# Designing a minibinder for a DUF3052 domain-containing protein

The target is a DUF3052 domain-containing protein from Actinomycetes.

Target sequence: MAQQRTNPAAELGIEPGHVVQELGYRDDSGQELRDGIESIIGGKLLDEEFRGVPDIILLWHQTGNGDLTTAVLFATGSLADDGRIWLLTPKAGQAGYVDPVDIDDAARTTGLTRRDSIPVGKDWTGTPLAFPGDGEQ

Starting binder sequence: SPKLKKVKEVKLKDKDGNDVEVDVYLLVRRLKKKDGRVPVQVFALINLGDGDFKYLKSEDYEKPVSKKSMTVTLTVTVNGVTVTITVTVTL

The two are predicted to dock like this:
């Protein structure tokens, strides 16, 4: 029986019942993570046409696939006040790698607090971005 | 899509000499008020076509909590062409 020793979604703090929207997914090696997330939340990821308020936005980005700061800025427009963006970028050494300096610049420009990046599955790095709390400005 | 407002058209030449139009948009965000004033961020973006937007710059402003609008002025450069945008935004 499968499974389950490592569900990459658990590393992202995703819980049953979370409303999770996915932006910028293009193809490729993220399917295991997406499947794991859907398993935890008991439903499908919402796509870019969702018009509600997600608790979590999975924001996939690779260098060369548009402007990172714009993508992050747009994600903030629908995110719940206590919600979180997980910025998913390729690991170092892979095509589409995103320099952490660019992630820092995007967070600063859009007014978000960045926390430490973590590995997510084999191919991805997750960087959490959120609105500042009362003591974080 | 976020609530963007088109505020300016910039006419440029492409590499073949054809006229093209690049539209500049603003996105305005209010932050938590502080000491009777509301911090306001204004982001300028351009539409590269088919909803493909690119961030150009942001400017920080503030307004008294009693004002429902403010005038913002910002200067952006698009492909070497510098334009100044003055617009009143309702908040």
């Amino acid at each position: 029986m499968a499974q389950q020793r490592t569900n990459p979604a658990a590393e992202l703090g995703i819980e049953p019942g979370h409303v999770v929207q996915e932006l910028g997914y293009r193809d490729d090696s993220g399917q295991e993570l997406r499947d794991g997330i859907e398993s935890i939340i008991g439903g499908k990821l919402l796509d870019e046409e969702f018009r509600g308020v997600p608790d979590i936005i999975l924001l996939w980005h690779q260098t060369g696939n548009g402007d990172l700061t714009t993508a992050v800025l747009f994600a903030t427009g629908s995110l719940a006040d206590d919600g979180r963006i997980w910025l998913l970028t390729p690991k170092a050494g892979q095509a589409g790698y995103v320099d952490p300096v660019d992630i820092d610049d995007a967070a600063r420009t859009t007014g978000l607090t960045r926390r430490d990046s973590i590995p997510v599955g084999k191919d991805w790095t997750g960087t959490p971005l959120a609105f500042p709390g009362d003591g974080e400005q | 899509s976020p609530k963007l407002k088109k505020v300016k058209e910039v006419k440029l030449k492409d590499k073949d000499g054809n006229d093209v139009e690049v539209d500049v948009y603003l996105l305005v965000r209010r932050l938590k008020k502080k000491d009777g004033r509301v911090p306001v961020q204004v982001f300028a973006l351009i539409n590269l076509g088919d909803g493909d937007f690119k961030y150009l710059k942001s400017e920080d402003y503030e307004k008294p909590v009693s004002k429902k609008s403010m005038t913002v002025t910002l200067t952006v450069t698009v492909n070497g062409v510098t334009v100044t945008i003055t617009v009143t935004v309702t908040l």

All structures and binding outcomes here are computed predictions, not measurements.

## Step 1: Lys54Leu + Ser58Ala

Will the target be bound less tightly after Lys54Leu + Ser58Ala?

Yes, far less tightly, according to the prediction. In the parent sequence (the best design so far), binder Lys54 only grazes target Asp67 and Thr70, and Ser58 grazes target Thr109. Both changes remove polar groups, and the variant cannot be placed reliably. Such faint contacts do not explain so large a loss.

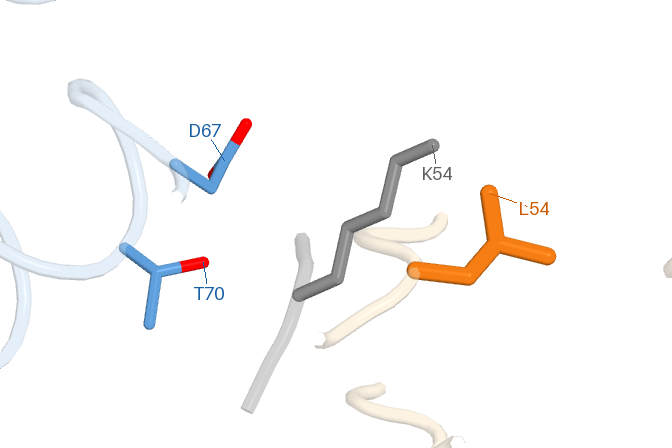
Lys54Leu near target Asp67 and Thr70, laid onto the parent's pose, with the old side chain gray, the new one orange and target residues blue. In every panel, a dashed line is a polar contact in that particular model; the description keeps to bonds found in a majority of the models.

## Step 2: Arg29Trp + Leu45Asn

Does Arg29Trp + Leu45Asn leave the binder's affinity intact?

No, predicted affinity drops sharply. Binder Arg29 hydrogen-bonds to target Thr76 and the backbone of Thr110, while Leu45 rests against target Thr70, Leu73 and Phe74. No dependable pose emerges for the variant. Tryptophan lacks arginine's flexible reach and asparagine is a poor partner for nonpolar groups, so either could be responsible.

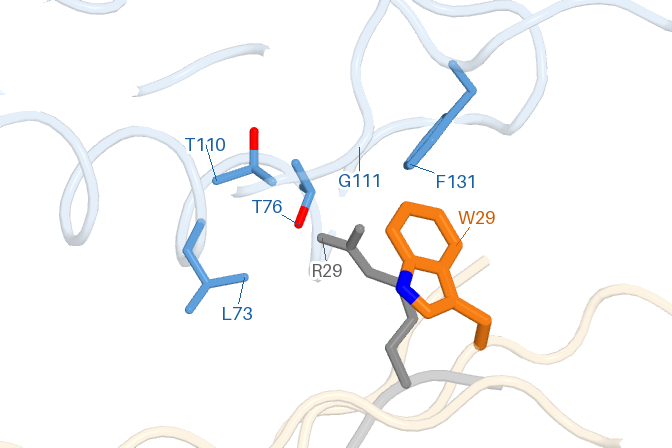
Arg29Trp laid onto the parent's pose, near target Leu73, Thr76, Thr110 and Phe131.

## Step 3: Arg29Phe + Tyr55Leu

Which binds more strongly, Arg29Phe + Tyr55Leu or the parent sequence?

The parent is predicted to, by a wide margin, and the variant's position is uncertain. Phenylalanine cannot supply Arg29's side-chain hydrogen bonds. Leucine also replaces the ring of binder Tyr55, which lies against target Thr69, Thr70 and Thr109, so the effects cannot be separated.

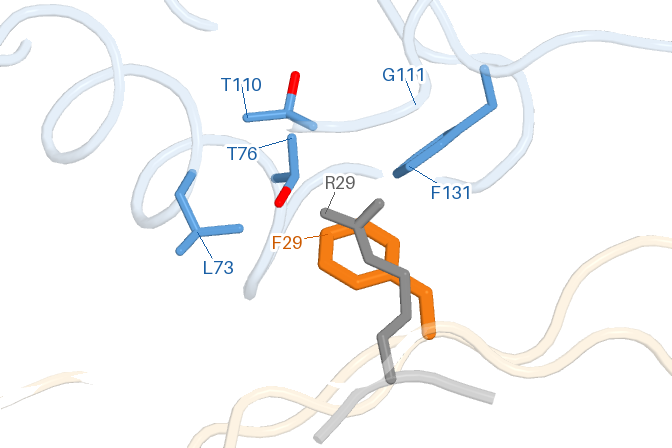
Arg29Phe with target Leu73, Thr76, Thr110 and Phe131.

## Step 4: Lys32Tyr

Would Lys32Tyr be worth keeping for binding purposes?

Not especially, since predicted binding barely changes. Position 32 sits in a binder loop, where neither lysine nor tyrosine holds a lasting contact with the target. The parent sequence stays.

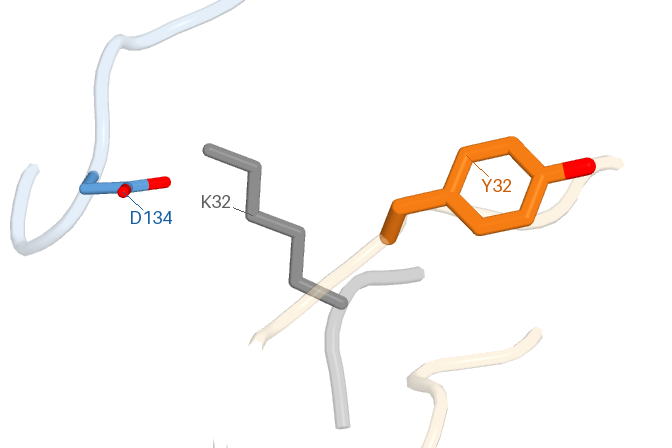
Lys32Tyr with target Asp134.

## Step 5: Tyr55Phe

Will Tyr55Phe loosen the binder's hold on the target?

No, the modelled hold is about equally tight. On the binder's fourth strand, phenylalanine still lies against target Thr69 and Thr109, keeps the backbone hydrogen bond to Thr70 and adds one to Asp67. The tyrosine hydroxyl seems dispensable, but with no clear gain the change is not adopted.

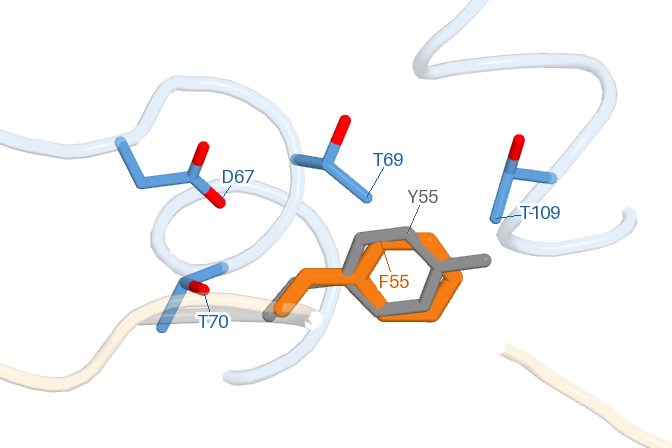
Tyr55Phe with target Asp67, Thr69, Thr70 and Thr109.

## Step 6: Tyr55Phe + Ser58Asp

Is affinity preserved with Tyr55Phe + Ser58Asp?

No, computed affinity falls, and the pose becomes unreliable. Tyr55Phe was neutral alone, which points to Ser58Asp. Binder Ser58 lies just within reach of target Thr109, and a negative charge may be hard to accommodate so near that helix.

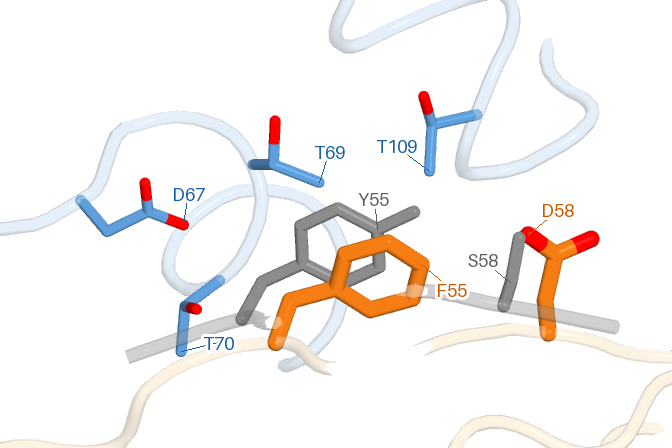
Tyr55Phe + Ser58Asp with target Asp67, Thr69, Thr70 and Thr109.

## Step 7: Leu45Phe

Ranked against the parent sequence, is Leu45Phe the stronger or the weaker binder?

It is predicted to be weaker, with no trustworthy placement. Leu45, on the binder's third strand, fits against target Thr70, Leu73 and Phe74. Phenylalanine is also hydrophobic, so the likely trouble is the size or shape of its rigid ring.

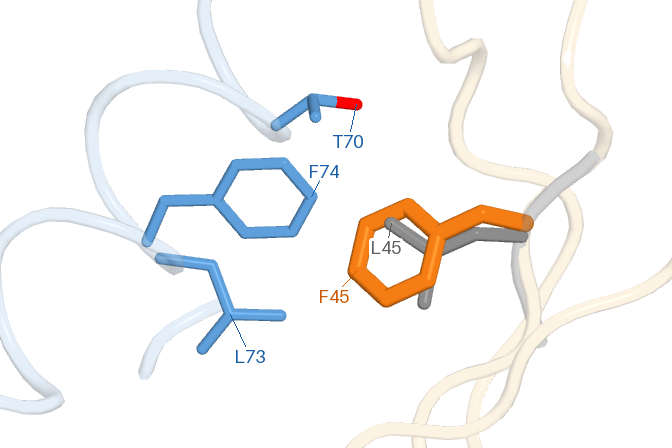
Leu45Phe with target Thr70, Leu73 and Phe74.

## Step 8: Leu45Ser + Lys54Arg

If Leu45Ser + Lys54Arg were adopted, would binding benefit?

No, predicted binding declines and the pose is left in doubt. Serine is small and polar, unlikely to cover target Leu73 and Phe74 as binder Leu45 does. Lys54Arg keeps the positive charge near target Asp67 and looks milder, though it is not tested alone.

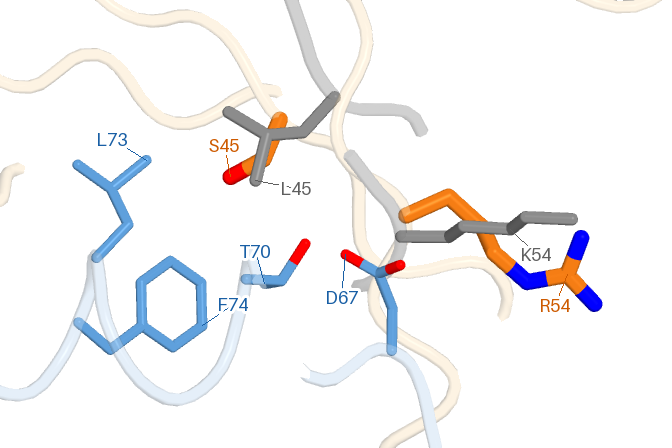
Leu45Ser + Lys54Arg with target Asp67, Thr70, Leu73 and Phe74.

## Step 9: Leu27Tyr

Will the target be held less tightly after Leu27Tyr?

No, it is predicted to be held far more tightly. On the binder's second strand, both leucine and tyrosine press against target Leu73 and Phe74. As the partners are the same, the gain probably comes from fit, with a broad aromatic ring covering this nonpolar patch more fully. This variant becomes the parent sequence.

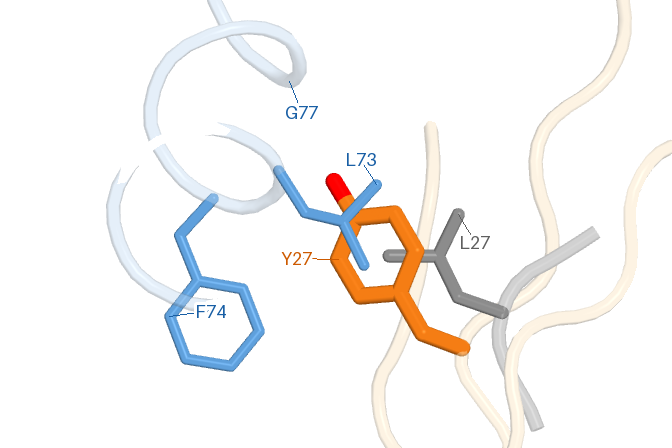
Leu27Tyr with target Leu73, Phe74 and Gly77.

## Step 10: Lys32Tyr + Phe53Leu

Does affinity survive Lys32Tyr + Phe53Leu?

Yes, predicted affinity is essentially intact. Binder position 32 loses a glancing contact with target Asp134. Leu53 still meets target Phe74, and swaps Phe53's packing against Thr70 for a backbone hydrogen bond. Elsewhere, binder Lys54 settles against target Asp67 while binder Leu4 leaves Phe74. These shifts may cancel out, and the parent sequence is retained.

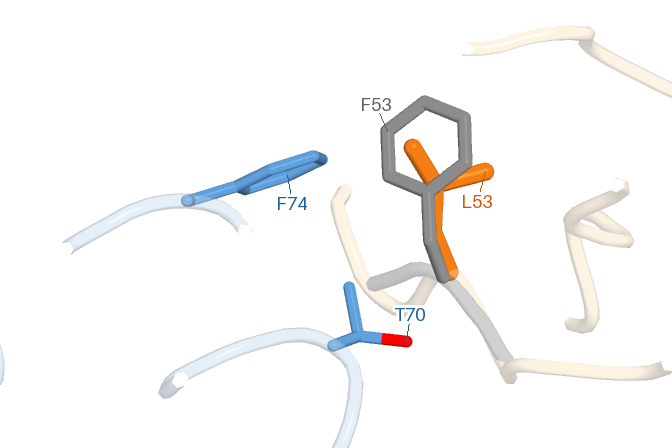
Phe53Leu with target Thr70 and Phe74.

## Step 11: Lys5Arg + Gln41Arg

Between Lys5Arg + Gln41Arg and the parent sequence, which binds more strongly?

The variant appears stronger in the prediction. Binder position 5 has no persistent target contact with either residue. On the third strand, Gln41 only brushes target Thr109, whereas the longer Arg41 hydrogen-bonds to its backbone. Arginine is a good donor to backbone carbonyls, making this a plausible cause, although neither change is isolated. Both enter the parent sequence.

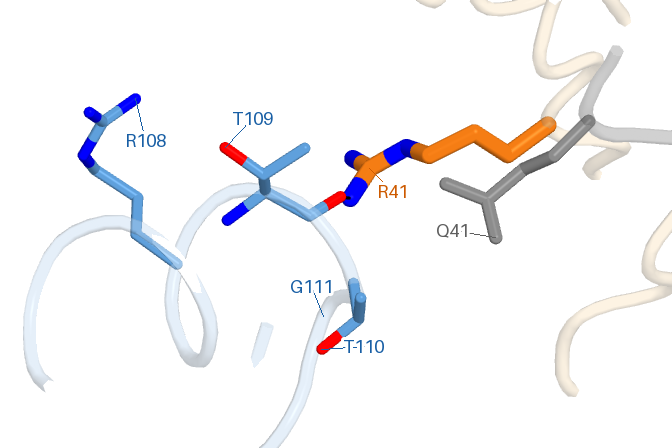
Gln41Arg with target Arg108, Thr109, Thr110 and Gly111.

## Step 12: Tyr27Met

Would Tyr27Met be worth adopting?

No, modelled binding declines steeply. Methionine still touches target Leu73 and Phe74, and binder Arg41 even gains a hydrogen bond to the backbone of target Arg108, but binder Lys3 loses its bond to the backbone of target Gly77. Since leucine and methionine both trail tyrosine, position 27 seems to need the ring's breadth as well as hydrophobicity.

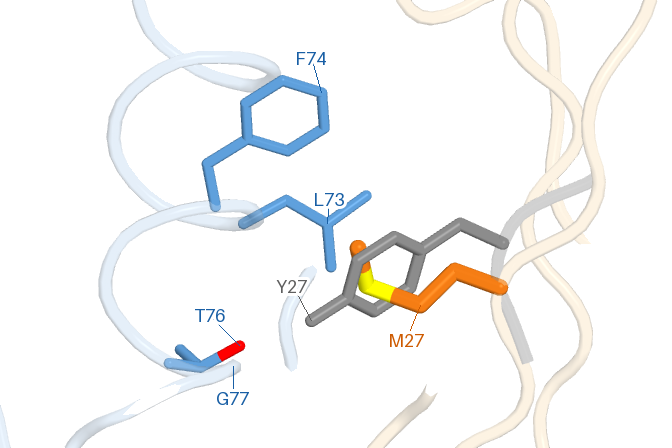
Tyr27Met with target Leu73, Phe74, Thr76 and Gly77.

## Step 13: Leu4Ser + Lys34Tyr

Will Leu4Ser + Lys34Tyr weaken the grip on the target?

Yes, the computed grip is weaker. Leu4, on the binder's first strand, leans on target Phe74, a contact serine does not maintain, and neighbouring Lys3 loses its hydrogen bond to target Gly77. In a binder loop, Tyr34 gives up lysine's faint touch on target Gln137. Loosening around Phe74 and Gly77 may matter more, but the changes are only tested together.

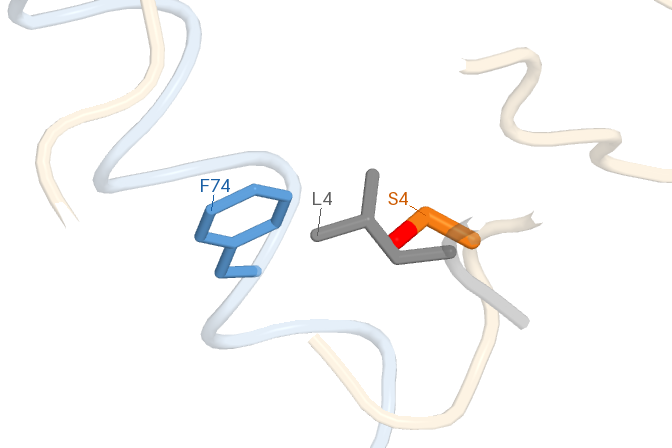
Leu4Ser with target Phe74.

## Step 14: Phe43Tyr + Leu45Met

Does Phe43Tyr + Leu45Met leave affinity undiminished?

No, predicted affinity drops. Binder Tyr43 keeps phenylalanine's contacts with target Leu73, Thr109 and Thr110 and adds a hydrogen bond to the Thr109 backbone. However, Met45 retains only target Phe74, letting go of Leu73, and binder Tyr55 loses its backbone hydrogen bonds to target Asp67 and Thr70. The new bond apparently cannot offset these losses.

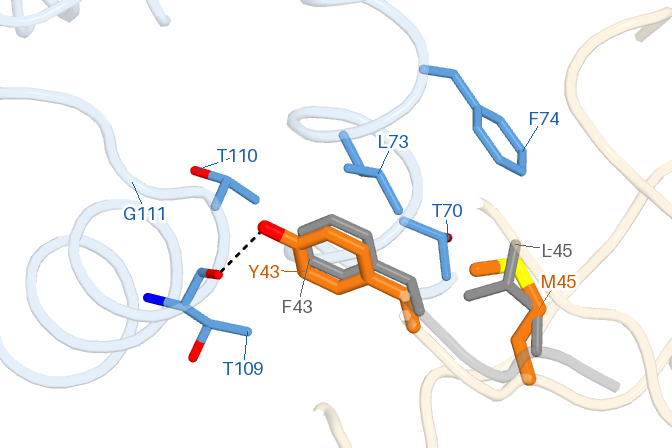
Phe43Tyr + Leu45Met with target Thr70, Leu73, Phe74, Thr109 and Thr110.

## Step 15: Tyr27Asn + Arg41Tyr

Which ranks as the stronger binder, Tyr27Asn + Arg41Tyr or the parent sequence?

The parent is predicted to be much stronger, and the variant finds no convincing pose. Asparagine puts a small polar group where binder Tyr27 covers target Leu73 and Phe74. Tyrosine at 41 removes the arginine that bonds to the target's Thr109 backbone. Either loss could contribute.

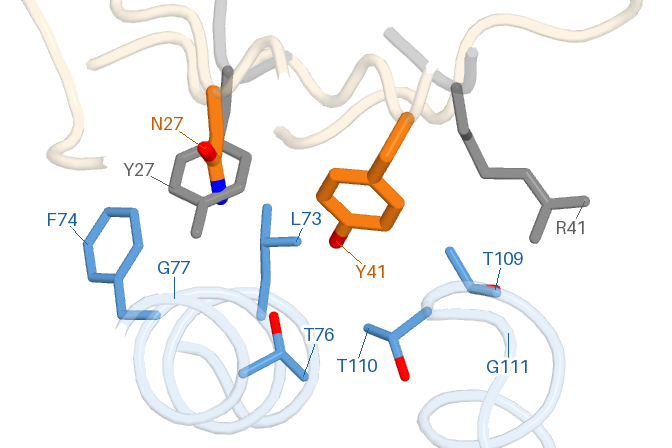
Tyr27Asn + Arg41Tyr laid onto the parent's pose, near target Leu73, Phe74, Thr109 and Thr110.

## Step 16: Leu45Tyr + Phe53His

Would binding gain from keeping Leu45Tyr + Phe53His?

No, predicted binding is far poorer, and the placement is uncertain. Binder Leu45 and Phe53 both rest on target Phe74, with Leu45 also reaching Leu73. Tyrosine may fit badly at 45, as phenylalanine seemed to, while histidine brings polarity to a nonpolar contact.

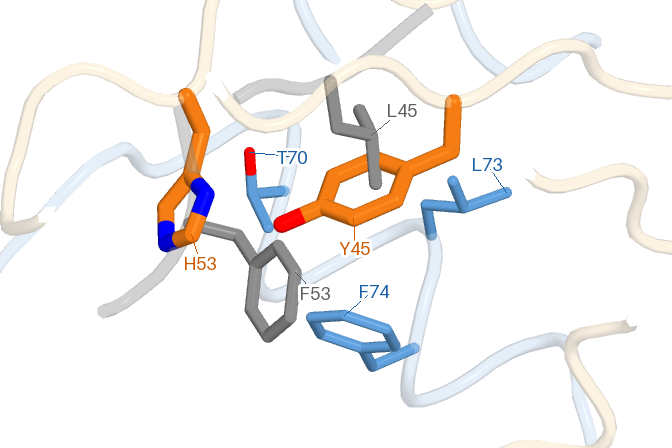
Leu45Tyr + Phe53His with target Thr70, Leu73 and Phe74.

## Step 17: Lys3Arg + Tyr55Leu

Will the target be bound less tightly with Lys3Arg + Tyr55Leu?

Yes, less tightly in the model. Binder Arg3 keeps the hydrogen bond to target Gly77 and adds packing there. Binder Arg41 also reaches the backbone of target Arg108, and Leu45 meets target Thr70. Yet Leu55 only skims target Asp67, Thr69, Thr70 and Thr109, losing tyrosine's packing and backbone hydrogen bonds. That loosening is the likelier cause, though it is not isolated.

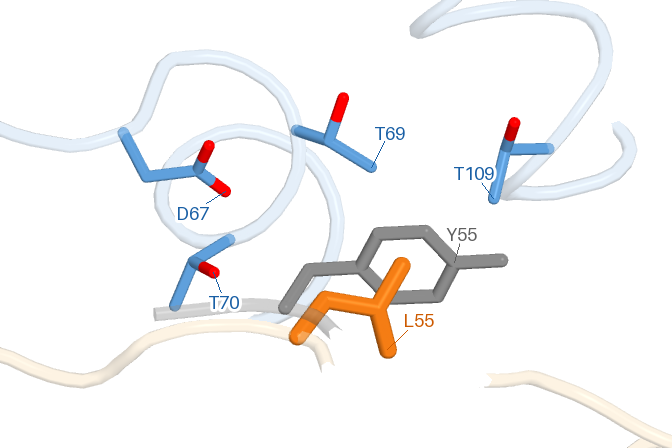
Tyr55Leu with target Asp67, Thr69, Thr70 and Thr109.

## Step 18: Gly51Asn + Tyr55Val

Does Gly51Asn + Tyr55Val leave the binder's affinity where it was?

No, predicted affinity actually increases. Binder loop position 51 makes no steady contact before or after. Val55 keeps the backbone hydrogen bonds to target Asp67 and Thr70, and packs against Thr69 and Thr70 instead of Thr69 and Thr109. Binder Arg41 and Ser58 gain hydrogen bonds to the backbones of target Arg108 and Thr109 respectively, and Lys54 meets Asp67. Binder Leu4 leaves target Phe74, and Phe43 leaves Thr109.

Valine branches close to the backbone and favors strands, so it may steady this segment better than leucine, though Asn51 could also contribute. Both changes are kept.

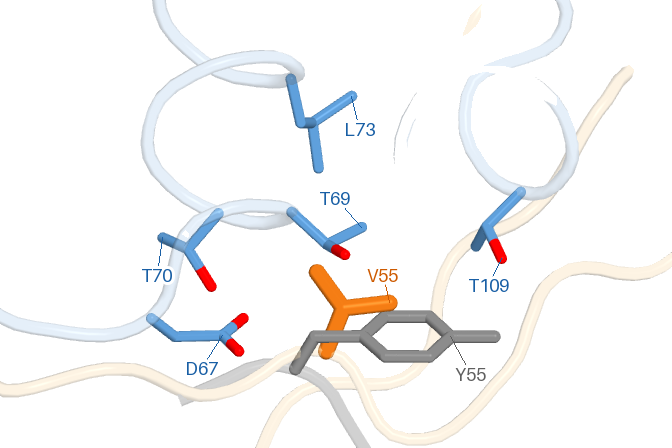
Tyr55Val with target Asp67, Thr69, Thr70, Leu73 and Thr109.

## The final design

The best design carries Lys5Arg + Leu27Tyr + Gln41Arg + Gly51Asn + Tyr55Val. Its interface is modelled with confidence, and it is predicted to bind far better than the starting design.

Final binder sequence: SPKLRKVKEVKLKDKDGNDVEVDVYLYVRRLKKKDGRVPVRVFALINLGDNDFKVLKSEDYEKPVSKKSMTVTLTVTVNGVTVTITVTVTL

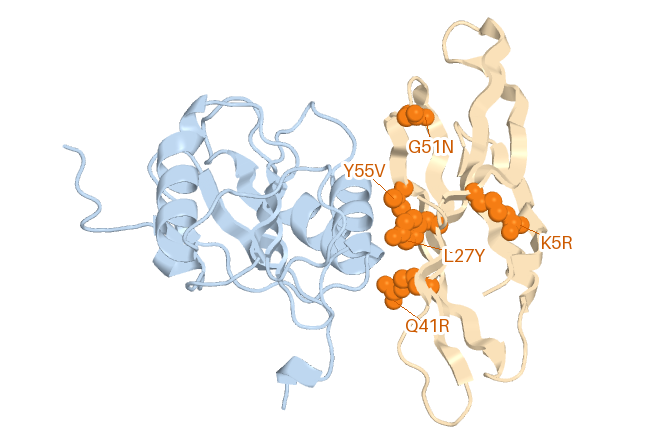
The final complex, with the target pale blue, the binder pale orange and the side chains that differ from the start as orange spheres.

## What does this target want from a binder?

The predictions favor nonpolar cover for the helical patch at target Leu73 and Phe74, supplied by binder Tyr27, Phe43, Leu45 and Phe53. Position 27 does best with an aromatic ring, and position 45 with leucine. Position 53 appears to accept phenylalanine or leucine.

Around this patch, they favor hydrogen-bond donors. Binder Arg29 reaches target Thr76 and the Thr110 backbone, Arg41 the backbones of Arg108 and Thr109, and Ser58 that of Thr109. At binder position 55, keeping the backbone bonds to target Asp67 and Thr70 seems more important than having a ring, and valine serves well. Binder Lys32 forms a salt bridge with target Asp134 in the final model, although replacing it made little difference earlier.

The predictions argue most directly against leucine or methionine at 27, phenylalanine at 45 and aspartate at 58. Polar residues on the nonpolar patch, aromatics in place of Arg29 or Arg41, and leucine at 55 also look best avoided, though that evidence comes only from paired changes.